Target, acyl carrier protein from Paenibacillus: MMTKSEIKSLIEGILDGVLEQNNQQYDLDQELGQLGLDSMKSVALVIDLEEQFDIIFEDEELLVENFSSLQKIIEIVECKLTGAK

Starting antibody Fv, with heavy chain (HC) and light chain (LC) each numbered sequentially: VH: EVQLVESGGGVVQPGRSLRLSCAASGFTFSDAAEHWVRQAPGKGLEWVAVILLDSDTQYYADSVKGRFTISRDNSKSTLYLQMNNLRAEDTAVYYCARNPQFGEYFLILFPLYLQYWGQGTLVTVSS VL: QSVLTQPPSVSAAPGQKVTISCSGSSSIRRRLLVSWYQQLPGTAPKLLIYDNDKRPSGIPDRFSGSKSGTSATLGITGLQTGDEADYYCGTLDARLLTFVFGGGTKLTVL

Predicted complex (target, then binder):
């Protein structure tokens, strides 16, 4: 069972890789589009999240709003982890 | 019917510039990503660049980064490739290609495949 | 550098079946969907298969695609002389944020 803190830390590591950041601290509600998250980087983000957490997003979940901030990503990942069981 | 027609190819000397155009018809131009793909004589396909739906975001292959610029004019349904400081290895047939049109509620309907292709325009870089 | 590996050539007689493989070290993942392109001699490439196993309208069902692990496969049954072409796989390289093609496979129908 992963804690929310562990989930957050893993997501931050993925965001650093995708956004080409170095040790970035992400406010929970910061708009990731303003940090350079575009549709191509969003595919990389989704792939990394699915592999890291062993989850599968449905096509209907692949909306800009669901991946627009660290908080939103934590929420959808937590939702998939509880629903996947 | 979707049509993509490239133009602007020709013979140029190394170090010179050339601008390619791709005229598009038969669809709403601005709702898909647009690509350039090239093929050197006798060689395989090499992806060159993409411009995303917002027209502000582009990605390039390393071999052209800093020398080539992809752009588009949605009002003219035209994609461009500005090629500066051309080299012999840039000699190729240049194709424009386009993803299928995507629905607006999906984040990740970026270019997973190239559905539409032009017939290509030849660029020869030689002394 | 991310490279998709295809055999350089395959051949078979008319009416037979061939498969063409496409493998990448870490490029072919669940979300990364593989597409296949046919390039007839002297022509532009044409989309043959998308999303690993789907055919666009107008592509006959003797063309098929599949993906397993880090490998993708194009299958062609009932070979015809008109199938003699170069075949490319393609996918997004999520690490480089680029689209990549395999090196291509020349199909000869003998």
């Amino acid at each position: 069972m992963m804690t929310k803190s562990e989930i957050k830390s893993l997501i931050e590591g993925i965001l650093d890789g995708v956004l080409e950041q170095n040790n970035q601290q992400y406010d929970l509600d910061q708009e990731l589009g303003q940090l350079g998250l575009d549709s191509m980087k969003s595919v990389a983000l989704v792939i990394d999240l699915e592999e890291q957490f062993d989850i599968i997003f449905e096509d209907e979940e692949l909306l800009v709003e669901n991946f627009s901030s660290l908080q939103k990503i934590i929420e959808i990942v937590e939702c998939k982890l509880t629903g996947a069981k | 019917e979707v049509q993509l027609v490239e133009s602007g190819g020709g013979v140029v000397q190394p170090g010179r510039s050339l601008r390619l155009s791709c005229a598009a018809s038969g669809f709403t131009f601005s709702d898909a990503a647009e690509h350039w793909v090239r093929q050197a004589p006798g060689k395989g396909l090499e992806w060159v660049a993409v411009i995303l739906l917002d027209s502000d975001t582009q990605y390039y292959a390393d071999s052209v980064k800093g020398r080539f610029t992809i752009s588009r004019d949605n009002s003219k349904s035209t994609l461009y490739l500005q090629m500066n400081n051309l080299r012999a290895e840039d000699t190729a047939v240049y194709y424009c290609a386009r993803n299928p049109q995507f629905g607006e509620y999906f984040l990740i309907l970026f270019p997973l495949y190239l559905q539409y292709w032009g017939q290509g325009t030849l660029v020869t870089v030689s002394s | 550098q991310s490279v998709l590996t295809q055999p350089p050539s395959v051949s078979a007689a008319p009416g037979q079946k061939v498969t063409i493989s496409c493998s990448g070290s870490s490029s072919i993942r669940r979300r990364l969907l593989v597409s296949w392109y046919q390039q007839l001699p002297g022509t532009a490439p044409k989309l043959l298969i998308y999303d690993n196993d789907k055919r666009p309208s107008g592509i006959p069902d003797r063309f098929s695609g599949s993906k397993s692990g880090t490998s993708a496969t194009l299958g062609i049954t009932g070979l015809q002389t008109g199938d003699e072409a170069d075949y490319y796989c393609g996918t997004l390289d999520a690490r480089l944020l680029t689209f990549v093609f395999g090196g291509g496979t020349k199909l000869t129908v003998l």

None of these binders was made or assayed; all structures and binding effects were computed.

## Variant 1: HC F110→W

HC F110→W, in CDR-H3, was predicted to be a neutral change. The phenylalanine had rested against target S39 and V43. The larger tryptophan kept V43 and exchanged S39 for V46 and L62, suggesting that this largely nonpolar surface accepted either ring. The starting design remained the parent sequence, the best so far and the basis for the next variant.

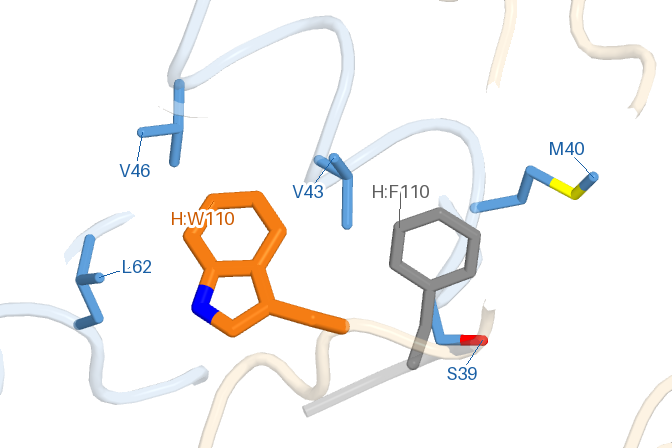
HC F110→W, with the old side chain in gray, the new one in orange, and target S39, M40, V43, V46 and L62 in blue. The close-ups each come from a single predicted structure, whose polar contacts are dashed; some don't hold up in repeat predictions, and the text doesn't count them.

## Variant 2: HC L107→Y

With HC L107→Y, in CDR-H3, modeled binding was about level with the parent sequence. Leucine had contacted target S42, L63 and F67, whereas tyrosine reached only L63. The lost contacts apparently contributed little. The replacement was not kept.

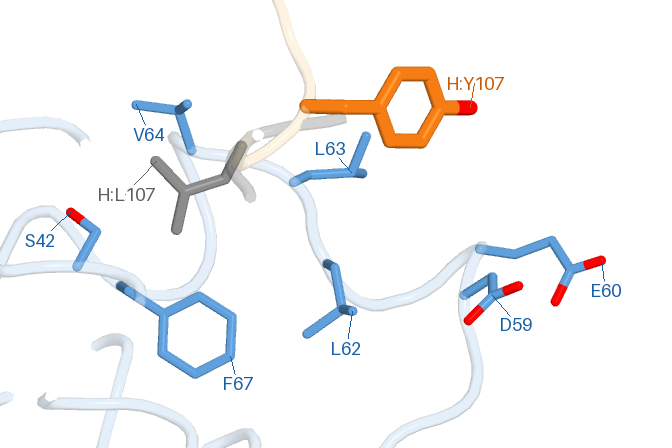
HC L107→Y with target residues including S42, L63 and F67.

## Variant 3: HC Y59→Q and HC L107→F

The predicted consequence of HC Y59→Q with HC L107→F was weakened binding, and both were dropped. In CDR-H2, HC Y59 had hydrogen-bonded to target D38 and lain against D38, M40 and K41; glutamine made no lasting contact. HC F107 only grazed target D59, E60, L62 and L63. New contacts elsewhere, including a hydrogen bond from HC T57 to target D38, evidently did not compensate. Either replacement could have caused the decline.

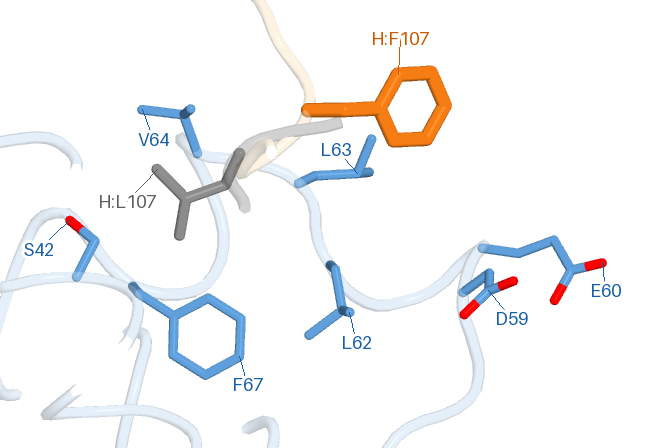
HC L107→F with target residues including D59, E60, L62 and L63.

## Variant 4: HC Y59→W and LC R30→F

When modeled together, HC Y59→W and LC R30→F appeared to impair binding severely. HC Y59 had engaged target D38, M40 and K41, while LC R30, in CDR-L1, had only brushed target E50 and I56. The variant could not be placed reliably on the target, so its contacts were unknown. Tryptophan is bulkier than tyrosine and lacks its hydroxyl, which may have mattered, but so may the lost arginine charge. Neither replacement was kept.

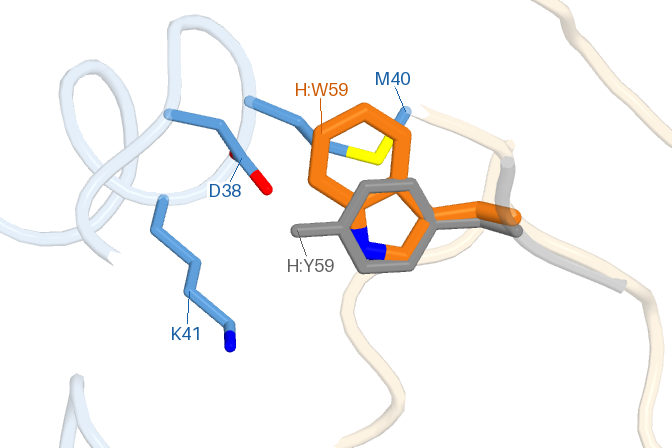
HC Y59→W, superimposed on the parent pose, with target D38, M40 and K41.

## Variant 5: HC L52→I and LC L32→V

For HC L52→I with LC L32→V, the predicted outcome was essentially unchanged affinity. In CDR-H2, leucine had contacted target D38, and isoleucine met M40 instead. In CDR-L1, valine reached target I47, where leucine had made no stable contact. These nonpolar pairings were chemically reasonable but brought no net advantage, and the parent sequence stood.

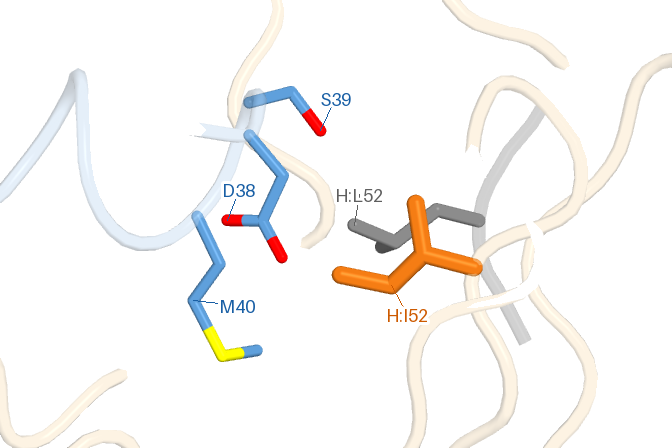
HC L52→I with target D38, S39 and M40.

## Variant 6: HC Y59→K and HC F110→L

HC Y59→K with HC F110→L was predicted to give a worse binder and was discarded. The pair removed two aromatic rings, one from target D38, M40 and K41 and the other from target S39 and V43. Losing their broad packing surfaces was a plausible cause, but the binding geometry was too uncertain to assign new contacts, and the two effects could not be separated.

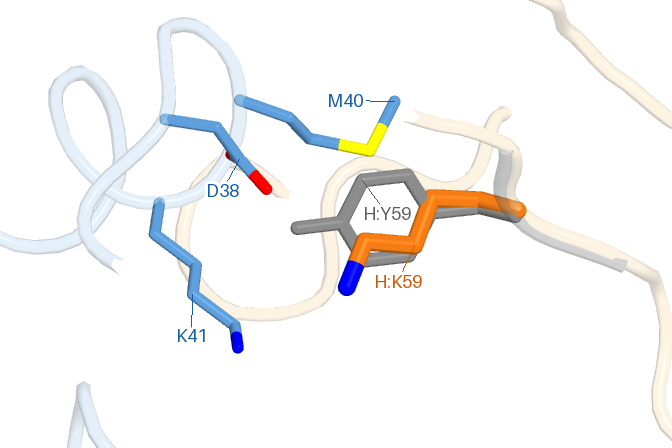
HC Y59→K, superimposed on the parent pose, with target D38, M40 and K41.

## Variant 7: HC T57→S and LC R29→S

With HC T57→S and LC R29→S, modeled binding was tighter than that of the parent sequence, and both were carried forward. In CDR-H2, threonine had simply leaned on target D38, whereas serine hydrogen-bonded to it. In CDR-L1, arginine's packing and salt bridge with target E51 gave way to a marginal serine contact with I47. HC L107 also lost its packing against target L63. The smaller HC S57 may have oriented its hydroxyl more easily toward the aspartate, although neither replacement was examined alone.

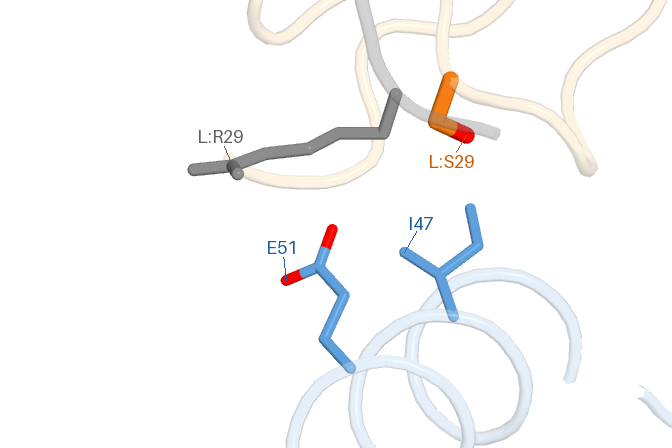
LC R29→S with target I47 and E51.

## Variant 8: HC P111→F and LC L97→V

HC P111→F with LC L97→V weakened predicted binding, and neither was kept. In CDR-H3, proline had skimmed target M40, while phenylalanine settled against D59 and L62. In CDR-L3, the shorter valine retained target M40 but lost K41. HC I108 also left target S42, L62 and F67, as HC L107 gained S42 and HC L109 gained S39 and M40. The cost could have come from a rearranged CDR-H3, the reduced light-chain packing, or both.

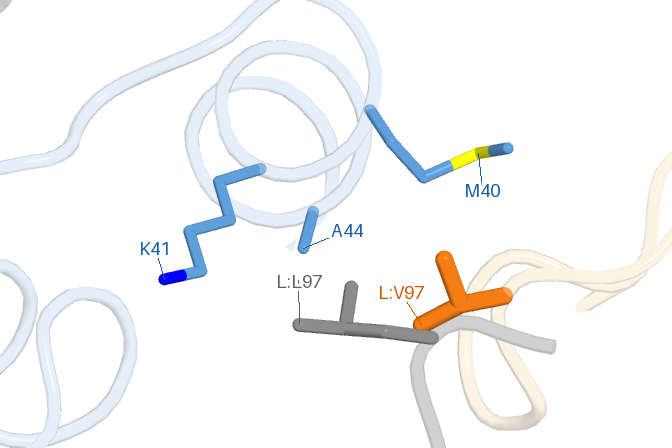
LC L97→V with target M40, K41 and A44.

## Variant 9: HC Y59→R

Modeled alone, HC Y59→R appeared to impair binding, so tyrosine was retained. Arginine formed a salt bridge with target D38, but gave up the ring's packing on D38, M40 and K41 and brought a positive charge close to K41. A new salt bridge between LC R30 and target D54 did not offset this. The site seemed to suit a neutral side chain able both to pack and to hydrogen-bond, consistent with the declines in variants carrying glutamine, tryptophan or lysine if tyrosine's particular shape also mattered.

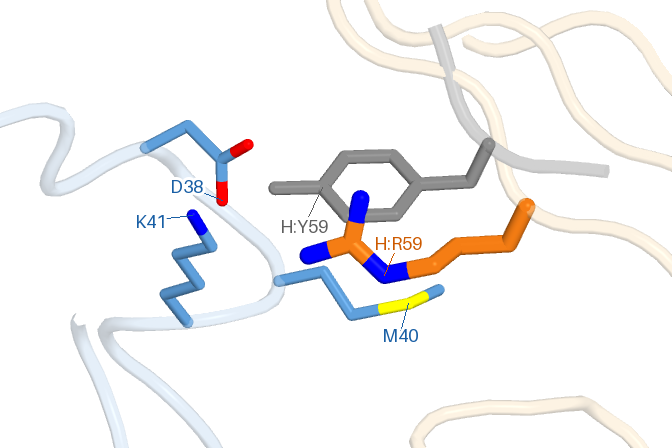
HC Y59→R with target D38, M40 and K41.

## Variant 10: HC I108→N

For HC I108→N, in CDR-H3, the prediction was no appreciable change in affinity. Isoleucine had covered target S42, V43, V46, L62, L63, V64 and F67, while the polar asparagine held no persistent contact. The contacts did not explain why so large a loss was tolerated. The parent sequence was unchanged.

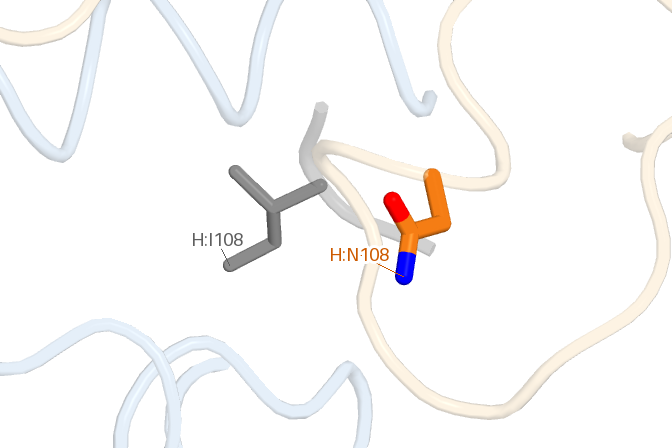
HC I108→N, with the parent binder superimposed on the new pose and no target residue near enough to draw.

## Variant 11: HC L107→M

HC L107→M was computed to be a neutral change and was not adopted. In the current parent sequence, leucine only grazed target V64, and the flexible methionine lay against L63. As with tyrosine at this position, contact with target L63 seemed to offer no advantage by itself.

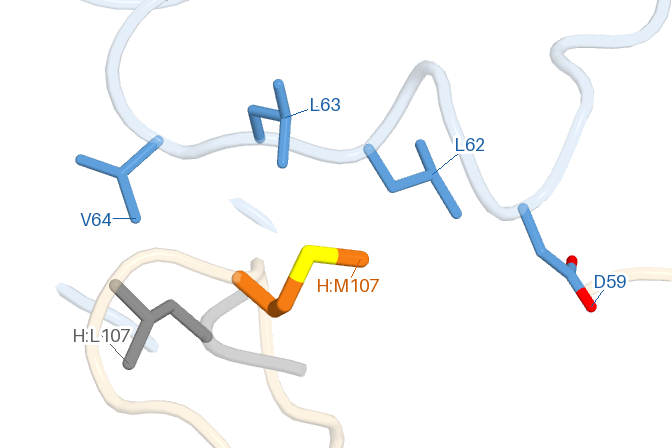
HC L107→M with target D59, L62, L63 and V64.

## Variant 12: HC L107→V and HC L114→F

The variant carrying HC L107→V and HC L114→F, both in CDR-H3, was predicted to bind more tightly than the parent sequence and replaced it. Valine lightly touched target L62, L63 and V64, where leucine had brushed only V64. Neither residue at HC 114 made steady contact with the target. Direct contacts therefore explained little; an effect on loop shape was possible, but could not be assigned to either replacement.

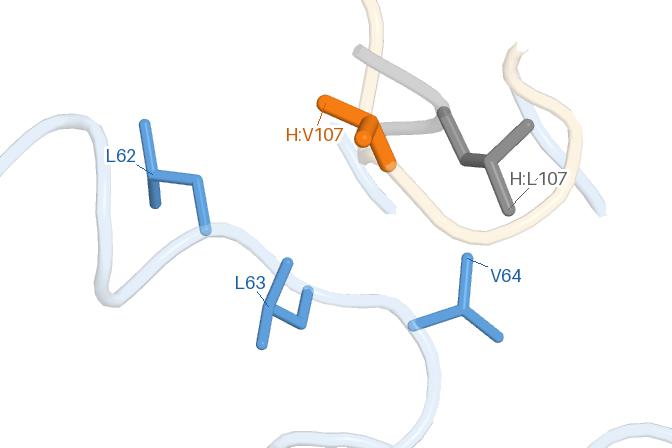
HC L107→V with target L62, L63 and V64.

## Variant 13: HC P111→D

The computed consequence of HC P111→D was strengthened binding, and it was carried forward. Neither proline nor aspartate stably contacted the target. However, HC F106 gained packing against target S42, V43 and L62 while losing a backbone hydrogen bond with V64. HC I108 left target S42, and HC D54 lost its hydrogen bond to the backbone of target S39. Aspartate may have let CDR-H3 seat HC F106 more fully on the nonpolar surface. Removing proline was not necessarily enough, since the earlier variant containing HC F111 had fared worse.

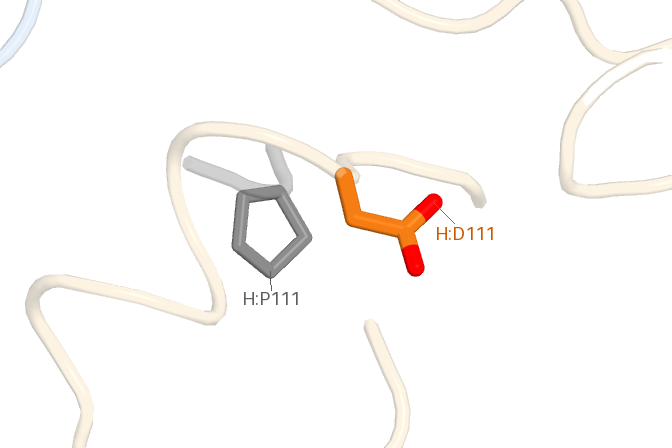
HC P111→D, with no target residue near enough to draw.

## Variant 14: HC D54→Q

In the model, HC D54→Q appeared to impair binding greatly, and it was rejected. This CDR-H2 aspartate had still held a hydrogen bond to target S39, whereas glutamine made no stable contact. HC L52 also lost target D38, although HC L109 gained M40. The short, charged aspartate probably accepted the hydrogen bond in a geometry that the longer, neutral amide could not reproduce.

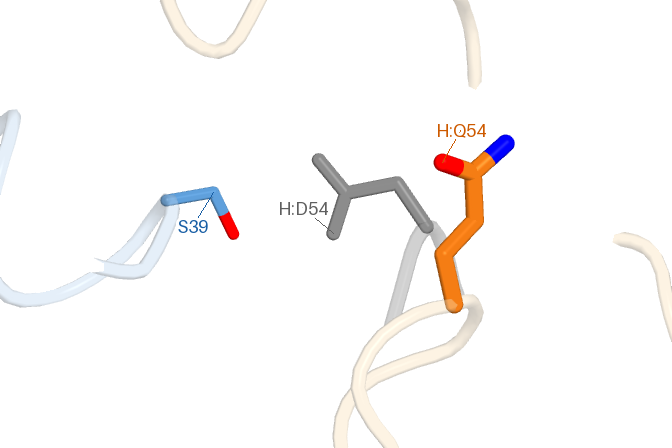
HC D54→Q with target S39.

## Variant 15: LC D53→N

For LC D53→N, in CDR-L2, predicted affinity stayed about the same. Neither side chain engaged the target consistently, which probably explained why removing the charge mattered little. HC V107 gained packing on target L62 without evident benefit, and the replacement was not kept.

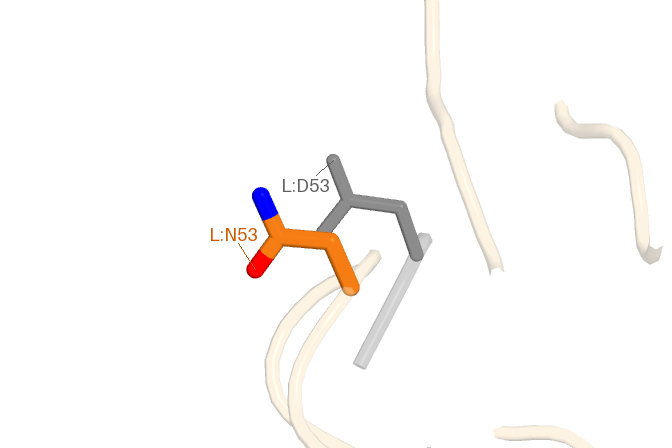
LC D53→N, with no target residue near enough to draw.

## Variant 16: LC A94→S

LC A94→S, in CDR-L3, was predicted to be neutral. Both small side chains sat against target A44, and the added hydroxyl apparently neither helped nor interfered. Alanine was retained.

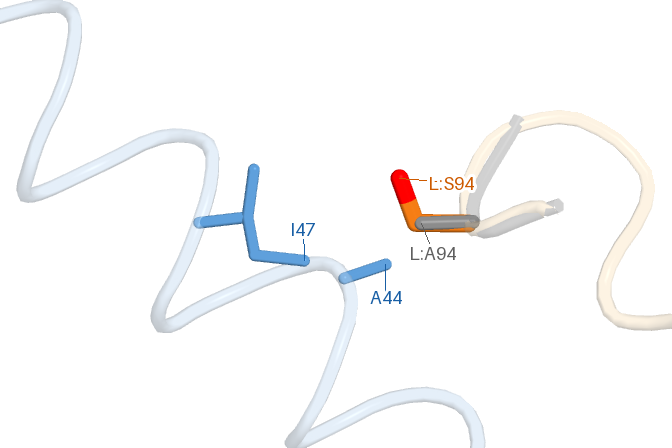
LC A94→S with target A44 and I47.

## Final design and target preferences

The best design was variant 13, carrying HC T57→S, HC L107→V, HC P111→D, HC L114→F and LC R29→S. It was predicted to bind far better than the starting design, with a confidently modeled interface.

Final sequence: VH: EVQLVESGGGVVQPGRSLRLSCAASGFTFSDAAEHWVRQAPGKGLEWVAVILLDSDSQYYADSVKGRFTISRDNSKSTLYLQMNNLRAEDTAVYYCARNPQFGEYFVILFDLYFQYWGQGTLVTVSS VL: QSVLTQPPSVSAAPGQKVTISCSGSSSISRRLLVSWYQQLPGTAPKLLIYDNDKRPSGIPDRFSGSKSGTSATLGITGLQTGDEADYYCGTLDARLLTFVFGGGTKLTVL

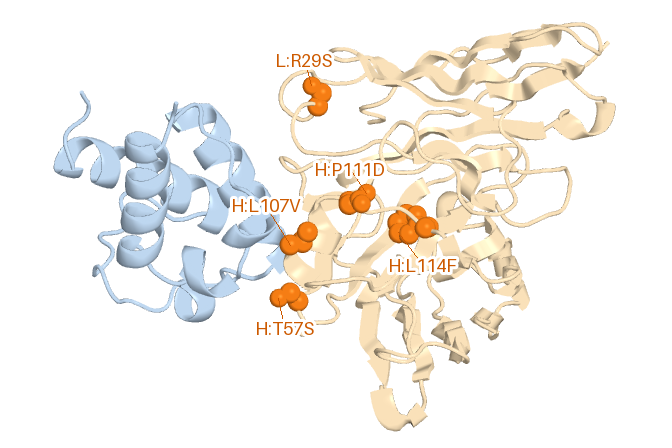
The final complex, with the target in pale blue, the binder in pale orange and side chains that differ from the start as orange spheres.

Around target D38 to K41, the predictions favored precise hydrogen bonding from CDR-H2: aspartate at HC 54 for S39, tyrosine at HC 59 for D38 and K41 and, less certainly, serine at HC 57 for D38. Leucines at HC 52, LC 92 and LC 97 joined the tyrosine around target M40.

The nonpolar surface around target V43, V46 and L62 was covered by aromatic HC F106 and HC F110, with HC L109 alongside. Aspartate at HC 111 and the HC V107/F114 pair seemed to help indirectly. LC L32 met target I47, and a small residue at LC 94 fitted against target A44. LC R31 formed a salt bridge with target E50, as did LC R95 with D48 and E51, although these arginines and HC F106 were never varied.

The predictions argued most clearly against glutamine at HC 54, and against trading HC Y59 for a positive charge beside target K41. They favored preserving those CDR-H2 anchors and the aromatic cover while adjusting the surrounding CDR-H3 residues.